Engineer: The target is a bacterial Sel1 repeat family protein, and the binder is an antibody Fv.

Target: MNLQEFKNRLAANNPPQDIPLPLQALWYEAKGDWDQAHHLAQSAGDAAGAWVHAYLHRKEGDLSNAAYWYSRAGKTVSQLPLKAEWEEITQALLQQQS

Starting design: VH: QVQLQESGPGLVKPSETLSLTCTVSGFSISDDNWHWVRQAPGKGLEWLGVIESIRATYYNTPFTSRLTISVDTSKNQFSLKLSSVTAADTAVYYCARNHSGGFNHWGQGTLVTVSS VL: EIVLTQSPDFQSVTPKEKVTITCRASQSVDELLHWYQQKPDQSPKLLIKHASTLASGIPSRFSGSGSGTDFTLTINSLEAEDAATYYCQQSDNQLRTFGQGTKLEIK

Co-folded model of the target and the binder:
């Protein structure tokens, strides 16, 4: 699945069930469900989940917590606009599936 | 359901310290971001400061020398102390919770009057 | 400091009409801009978060748009209960700021 196909699935009522939890979290965030996105990112327990988790805390304005989770993901704090970071993370995680 | 309630003296003398406590129920104060906001009579909202997930505090620039925000996790409370008050500090003081974005829960507000 | 400037400061409005309030930031705040409604003697209430996401329990006649420096709150088909003061607020950095407020009165 490429980025455009993932974006097309935002028209559906549910995320693709056969993708990893961090990608499902990004789907829910794009639909405006921060709480479900946070739950899924936290549940993933890996670096991909930590990266999505950091993004979610940046979006909510918890910048101290965001910095912690960027460090857990092995990333520096993003300076991209939020929508650009969402695409960066989604693209990177979709490429990891192949 | 999350609820916030401000408490403290409604009258403070000039040059003394204004001290308020926000009691939180329905959620752990160890998570999320906890803010103080005030509103002088007939005026707009003024952000005072935040404690972010009990890791860091940030204060609005005019208040950095006078304002302290602290947390007591055992009582699920966070507090504001504003030293050396003047009549300009007379306002309704609100505590507020930031969860997922924006201030989505507010206390009812408490009026503090600074007067002799 | 990021300064938020609202326009207008005051507007007298007629029920059923569309109302538009703007907020301009002194520098980009991305989409980290939120809107609140405050009625007399009440606490503020979150209406819109992240520029365009409707808060829980808020009627669909409220909508928000914008990113960067220019933001709009729209009330489609105004109700009498919408008479209030409206504030924008940014969370792009640790030092949050509010706009000066826009008061709507029913004509």
């Amino acid at each position: 699945m490429n980025l455009q196909e993932f974006k097309n699935r935002l028209a559906a009522n549910n995320p693709p069930q056969d993708i990893p939890l961090p990608l499902q979290a990004l789907w829910y965030e794009a639909k405006g469900d921060w709480d479900q996105a946070h739950h899924l990112a936290q549940s993933a327990g890996d670096a991909a989940g930590a990266w999505v988790h950091a993004y979610l805390h940046r979006k909510e304005g918890d910048l101290s917590n965001a910095a912690y989770w960027y460090s857990r993901a092995g990333k520096t704090v993003s300076q991209l606009p939020l929508k650009a970071e969402w695409e960066e993370i989604t693209q990177a995680l979709l490429q990891q599936q192949s | 359901q999350v609820q916030l309630q401000e408490s403290g003296p409604g009258l403070v003398k000039p040059s003394e310290t204004l001290s308020l406590t926000c009691t939180v129920s329905g959620f752990s104060i160890s998570d999320d971001n906890w803010h103080w906001v005030r509103q002088a009579p007939g005026k707009g909202l003024e952000w005072l400061g935040v404690i972010e997930s009990i890791r860091a505090t940030y204060y609005n620039t005019p208040f950095t020398s006078r304002l302290t925000i602290s947390v007591d996790t055992s009582k699920n409370q966070f507090s504001l102390k504003l030293s050396s008050v003047t009549a300009a500090d007379t306002a309704v003081y609100y505590c507020a919770r930031n969860h997922s974005g924006g201030f989505n829960h507010w206390g009812q507000g408490t009026l503090v009057t600074v007067s002799s | 400091e990021i300064v938020l400037t609202q326009s207008p400061d005051f507007q007298s409005v007629t029920p059923k009409e569309k109302v538009t309030i703007t907020c301009r930031a002194s520098q980009s705040v991305d989409e980290l801009l939120h809107w609140y409604q405050q009625k007399p003697d009440q606490s503020p209430k979150l209406l819109i978060k992240h520029a365009s996401t409707l808060a829980s329990g808020i009627p669909s006649r409220f909508s928000g748009s914008g990113s960067g420096t220019d933001f709009t709150l729209t009330i489609n088909s105004l109700e009498a209960e919408d008479a209030a003061t409206y504030y924008c607020q940014q969370s792009d950095n640790q030092l949050r700021t509010f706009g000066q407020g826009t008061k709507l009165e029913i004509k």

Where is the site?

Analyst: It is mostly helical, spanning Lys59 to Tyr68 with a turn at Gly61 and Asp62, plus Trp34, Asp35 and Pro81 to Lys83. Every structure and binding effect here is computed, not measured. Antibody residues are marked heavy or light and numbered sequentially along each chain; unmarked residues are the target's.

Engineer: In CDR-H2, heavy Ser53 hydrogen-bonds to Asp62. What does heavy Ser53Thr do?

Analyst: It ranks better and is kept. Threonine preserves the bond and touches Asn65, so its added methyl may improve the fit. Light Glu31 also gains a salt bridge to Lys83.

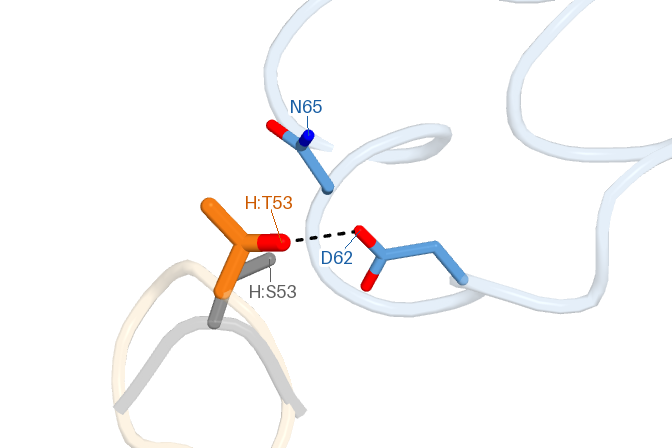
Heavy Ser53Thr beside Asp62 and Asn65, with the old side chain gray, the new one orange and target residues blue. In every panel, a dashed line is a polar contact in that particular model; the discussion ignores those that don't recur across predictions.

Engineer: Heavy Ser100 in CDR-H3 rests against Trp34, and its backbone bonds to Glu60. What about heavy Ser100Ala?

Analyst: The swap is predicted to be neutral and is not adopted. Both contacts survive, suggesting that the hydroxyl is dispensable.

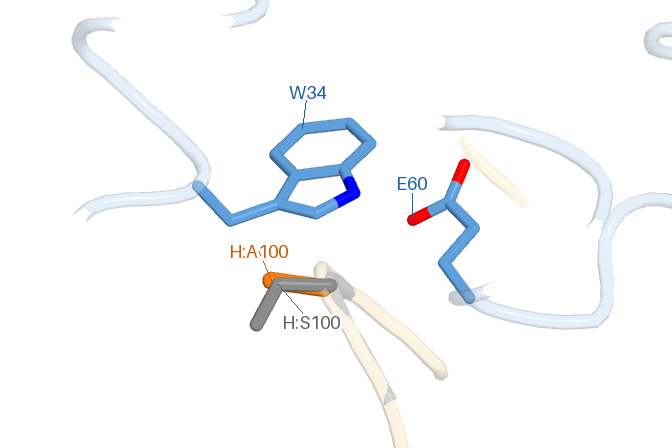
Heavy Ser100Ala with Trp34 and Glu60.

Engineer: And heavy Ile54Arg, where the CDR-H2 isoleucine lies against Ser64?

Analyst: That is predicted to boost binding and joins the best design so far. Arginine hydrogen-bonds to Asn65 and lies along both Asn65 and Tyr68, so its reach probably helps.

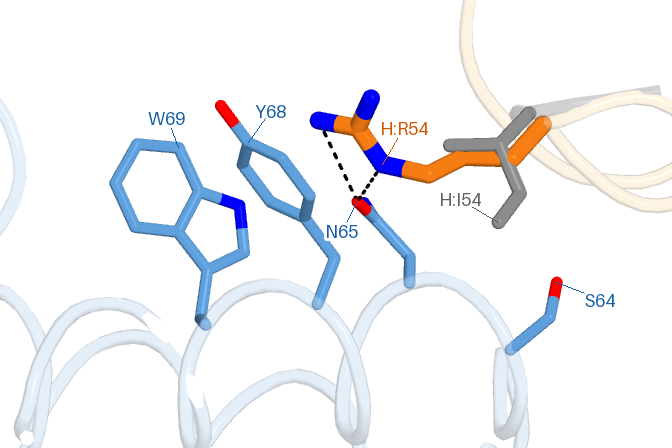
Heavy Ile54Arg near Ser64, Asn65 and Tyr68.

Engineer: With arginine now contacting Asn65 and Tyr68, how does heavy Arg54Ser fare?

Analyst: It ranks worse. Serine hydrogen-bonds to Ser64 but seems too short to cover those two residues.

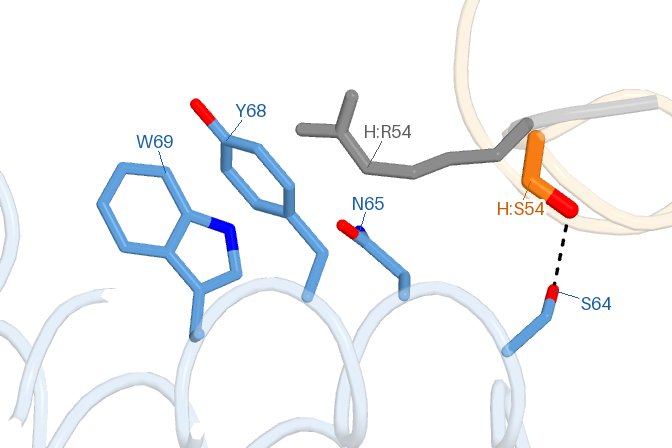
Heavy Arg54Ser near Ser64, Asn65 and Tyr68.

Engineer: Heavy Tyr58 in CDR-H2 grazes Ser64, while light Asp30 in CDR-L1 touches Pro81 and bonds to the Leu82 backbone. What about heavy Tyr58Thr with light Asp30Tyr?

Analyst: The pair ranks far worse. The threonine has no lasting contact, and the new tyrosine keeps only Pro81. Light Glu31 picks up the backbone bond but loses a salt bridge to Lys59. Either swap could be responsible.

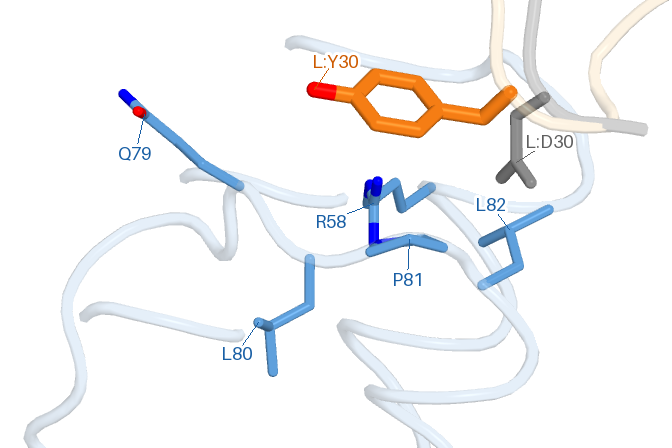
Light Asp30Tyr beside Pro81 and Leu82.

Engineer: What does heavy Tyr58Phe alone do at that glancing Ser64 contact?

Analyst: The ranking hardly moves, so tyrosine stays. Phenylalanine makes no persistent contact, implying that the hydroxyl adds little.

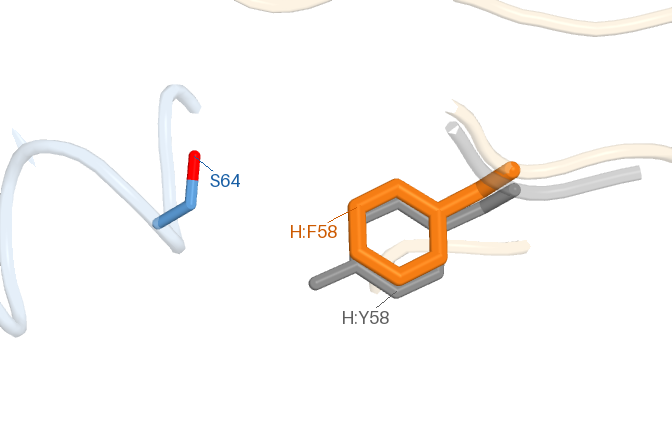
Heavy Tyr58Phe with Ser64.

Engineer: Heavy His99 in CDR-H3 hydrogen-bonds to Asp35. How about heavy His99Arg?

Analyst: It is predicted to be neutral, and histidine remains. Arginine forms a salt bridge with Asp35 and leans on Trp34, but the cost of stripping water from the charges may cancel the gain.

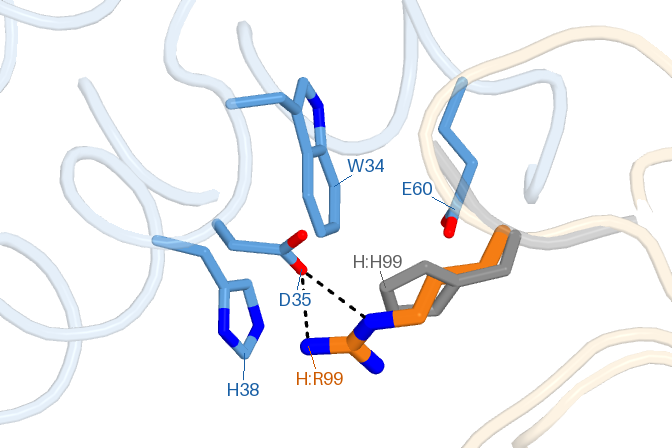
Heavy His99Arg beside Trp34 and Asp35.

Engineer: And heavy Ser100Gly, at the serine contacting Trp34 and Glu60?

Analyst: This variant ranks about the same and is set aside. Glycine keeps the backbone bond to Glu60 but loses the Trp34 contact, which apparently matters little here.

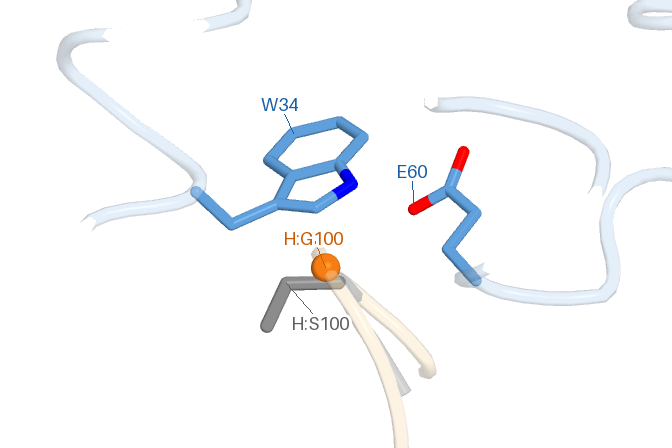
Heavy Ser100Gly with Trp34 and Glu60.

Engineer: Heavy Glu52 in CDR-H2 sits against the similarly charged Asp62, bonding to the Ser64 side chain and the Leu63 and Ser64 backbone. What happens with heavy Glu52Leu?

Analyst: It is predicted to diminish binding sharply. Leucine only brushes Asp62 and Ser64. The lost hydrogen bonds likely outweigh any relief from charge repulsion.

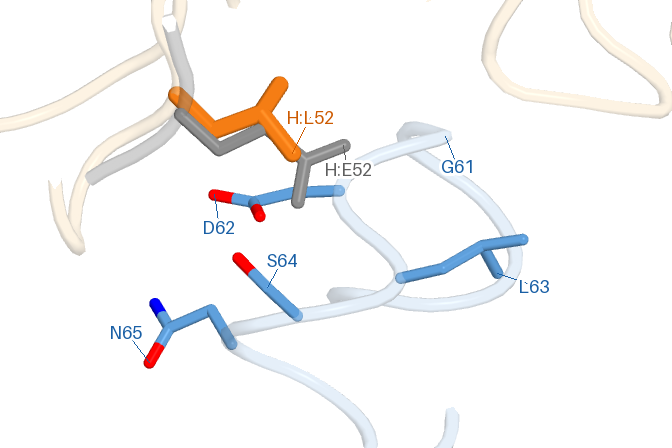
Heavy Glu52Leu near Asp62, Leu63 and Ser64.

Engineer: Light Glu31 in CDR-L1 forms salt bridges with Lys59 and Lys83 and touches Leu82. What about light Glu31Arg?

Analyst: It ranks far worse. Arginine finds no stable partner, and the antibody shifts on the target, plausibly because a positive charge now faces the lysines.

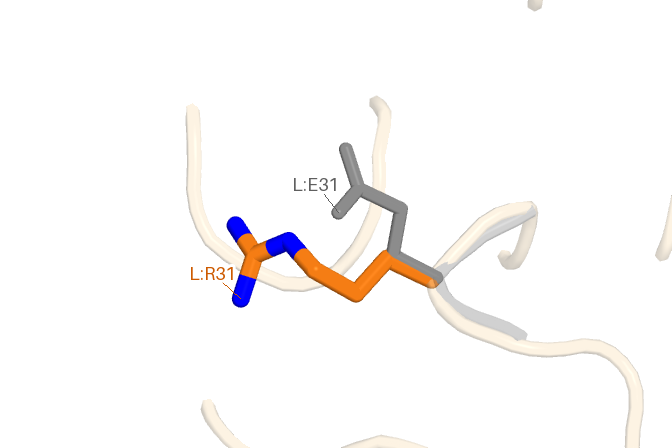
Light Glu31Arg, with the old binder overlaid on the new pose and no target residue near enough to draw.

Engineer: Suppose heavy Arg54Ile comes with light Asp30Thr. The arginine contacts Asn65 and Tyr68, the aspartate Pro81 and Leu82.

Analyst: Together they are predicted to be strongly deleterious. Isoleucine holds no contact, while threonine stays on Pro81 and trades the Leu82 backbone bond for one to Arg58. Light Glu31 also loses its bridge to Lys59. Both swaps may contribute.

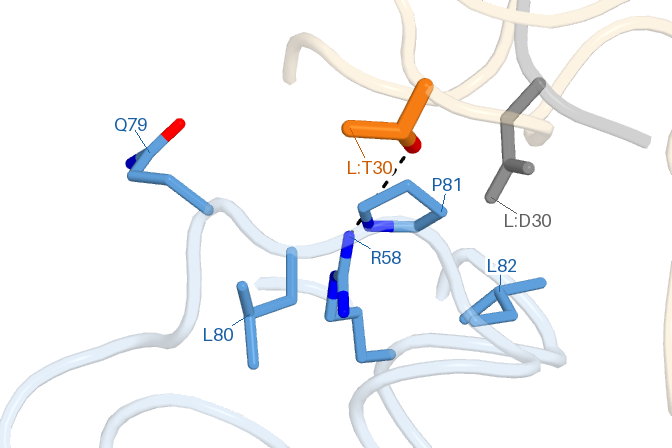
Light Asp30Thr near Arg58, Pro81 and Leu82.

Engineer: How does heavy Arg54Trp compare, where arginine meets Asn65 and Tyr68?

Analyst: It ranks worse. Tryptophan keeps the Asn65 bond and covers Ser64, Asn65 and Tyr68, so the contacts do not explain the drop. Its rigid bulk may fit less comfortably.

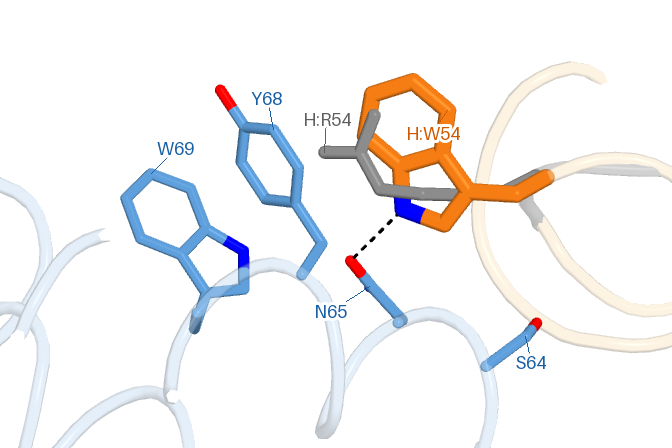
Heavy Arg54Trp near Ser64, Asn65 and Tyr68.

Engineer: And heavy Arg54Leu, against the same patch?

Analyst: Predicted binding is essentially unchanged, and arginine stays. Leucine touches Asn65 and Tyr68 without a hydrogen bond, suggesting that well-fitted packing counts for more here than charge.

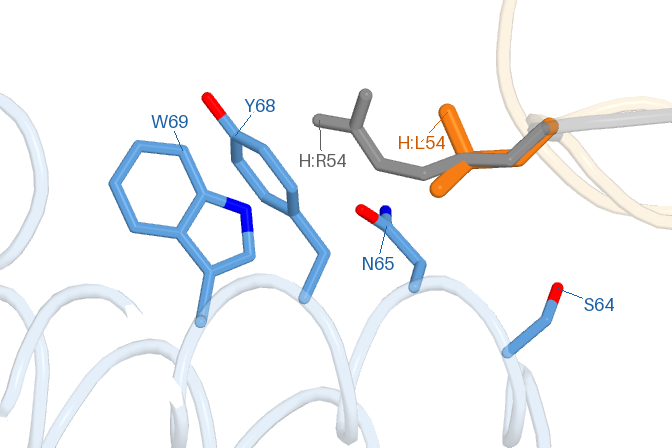
Heavy Arg54Leu beside Asn65 and Tyr68.

Engineer: What about heavy Ser100Ala with light Asp92Tyr? The serine contacts Trp34 and Glu60, while the CDR-L3 aspartate has no regular target partner.

Analyst: The pair is predicted to be beneficial, and both are carried forward. Alanine keeps the serine's contacts, and tyrosine just skims Leu63. Since alanine alone is neutral, the gain probably comes from the tyrosine or the combination, though so faint a contact hardly explains it.

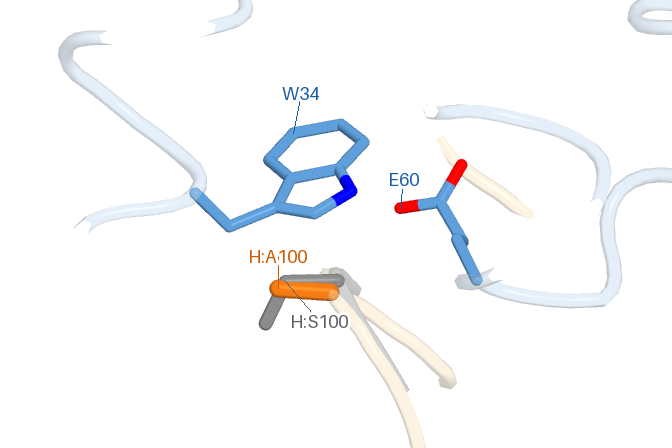
Heavy Ser100Ala with Trp34 and Glu60.

Engineer: Heavy Thr53 hydrogen-bonds to Asp62. What does heavy Thr53Glu do?

Analyst: It is predicted to diminish binding. Glutamate brings another negative charge near Asp62, and heavy Glu52 loses its bonds to the target backbone. Repulsion probably unsettles the loop.

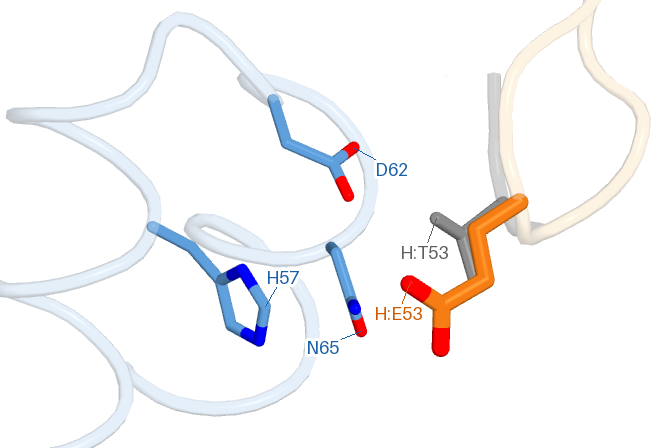
Heavy Thr53Glu near His57, Asp62 and Asn65.

Engineer: Light Leu32 in CDR-L1 nestles against Lys59 and Leu82, and light Asn93 in CDR-L3 grazes Leu63. How do light Leu32Phe and light Asn93Phe fare together?

Analyst: They rank far worse than the best design so far. Light Phe32 adds a contact with Arg58, light Phe93 engages nothing consistently, and light Glu31 loses Lys59 and Leu82 while touching Lys83. Crowding in CDR-L1 is plausible, but neither swap is isolated.

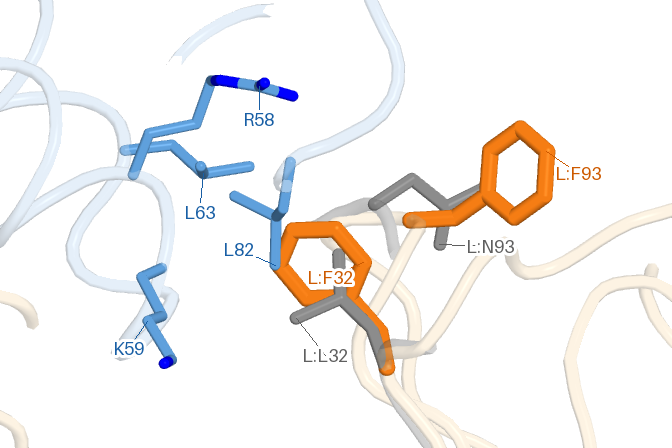
Light Leu32Phe and light Asn93Phe with Arg58, Lys59, Leu63 and Leu82.

Engineer: What of heavy Arg54Val, at the arginine lying along Asn65 and Tyr68?

Analyst: That variant ranks worse. Valine only brushes Ser64 and Asn65, probably lacking the reach for Tyr68, and heavy Glu52 loses its bonds to the target backbone.

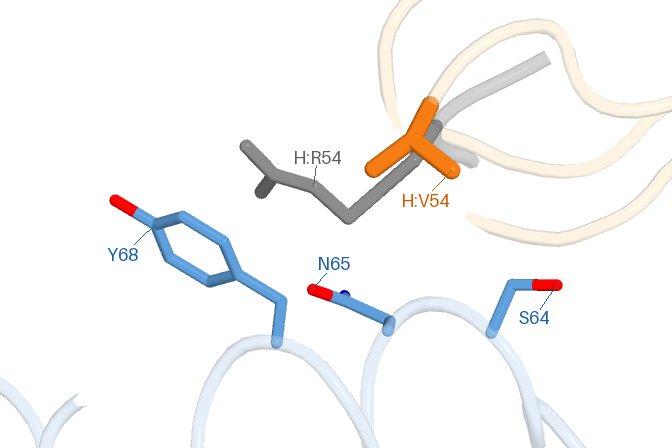
Heavy Arg54Val near Ser64, Asn65 and Tyr68.

Engineer: Heavy Glu52 bonds to Leu63 and Ser64 beside Asp62, and light Gln94 in CDR-L3 touches Leu63. What about heavy Glu52Lys with light Gln94His?

Analyst: This is predicted to be strongly deleterious. Histidine keeps the Leu63 contact. Lysine gains a salt bridge to Asp62 but loses glutamate's hydrogen bonds, while heavy Thr53 loses its bond and heavy Arg54 its packing. Disruption of CDR-H2 is a likely cause, though histidine may contribute.

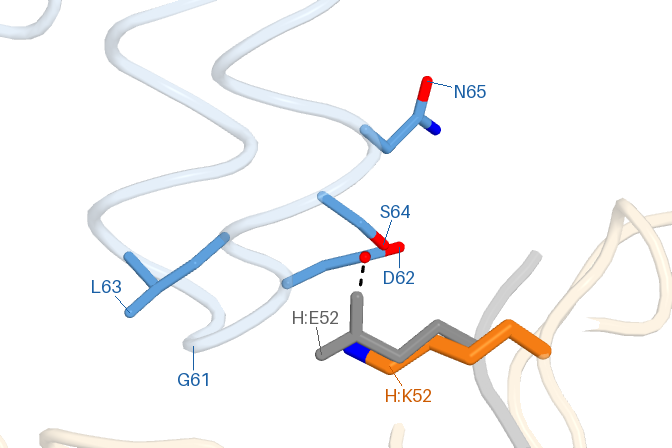
Heavy Glu52Lys near Asp62, Leu63 and Ser64.

Engineer: Which design is best overall?

Analyst: The one carrying heavy Ser53Thr, heavy Ile54Arg, heavy Ser100Ala and light Asp92Tyr. It ranks far better than the start, with a confidently predicted interface.

Final design: VH: QVQLQESGPGLVKPSETLSLTCTVSGFSISDDNWHWVRQAPGKGLEWLGVIETRRATYYNTPFTSRLTISVDTSKNQFSLKLSSVTAADTAVYYCARNHAGGFNHWGQGTLVTVSS VL: EIVLTQSPDFQSVTPKEKVTITCRASQSVDELLHWYQQKPDQSPKLLIKHASTLASGIPSRFSGSGSGTDFTLTINSLEAEDAATYYCQQSYNQLRTFGQGTKLEIK

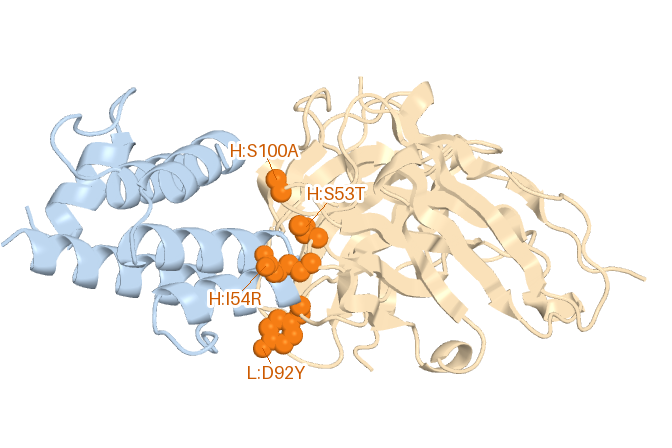
The whole final complex, with the target pale blue, the binder pale orange and side chains changed from the start as orange spheres.

Engineer: So what does this target want from a binder?

Analyst: The predictions favor two acidic anchors: heavy Glu52 bonding to Leu63 and Ser64, and light Glu31 pairing with Lys59. They also favor a small, uncharged hydrogen-bond donor at heavy 53, preferably threonine, and arginine or leucine at heavy 54 to cover Asn65 and Tyr68. Keeping light Asp30 and light Leu32 and adding light Tyr92 look useful, though that evidence comes from paired swaps. Heavy 58 tolerates phenylalanine, heavy 99 arginine, and heavy 100 alanine or glycine.

They disfavor replacing either anchor, adding an acid at heavy 53, and putting short or very bulky side chains at heavy 54. In these models, preserving the hydrogen bonds around the Asp62 turn appears to matter more than adding a salt bridge.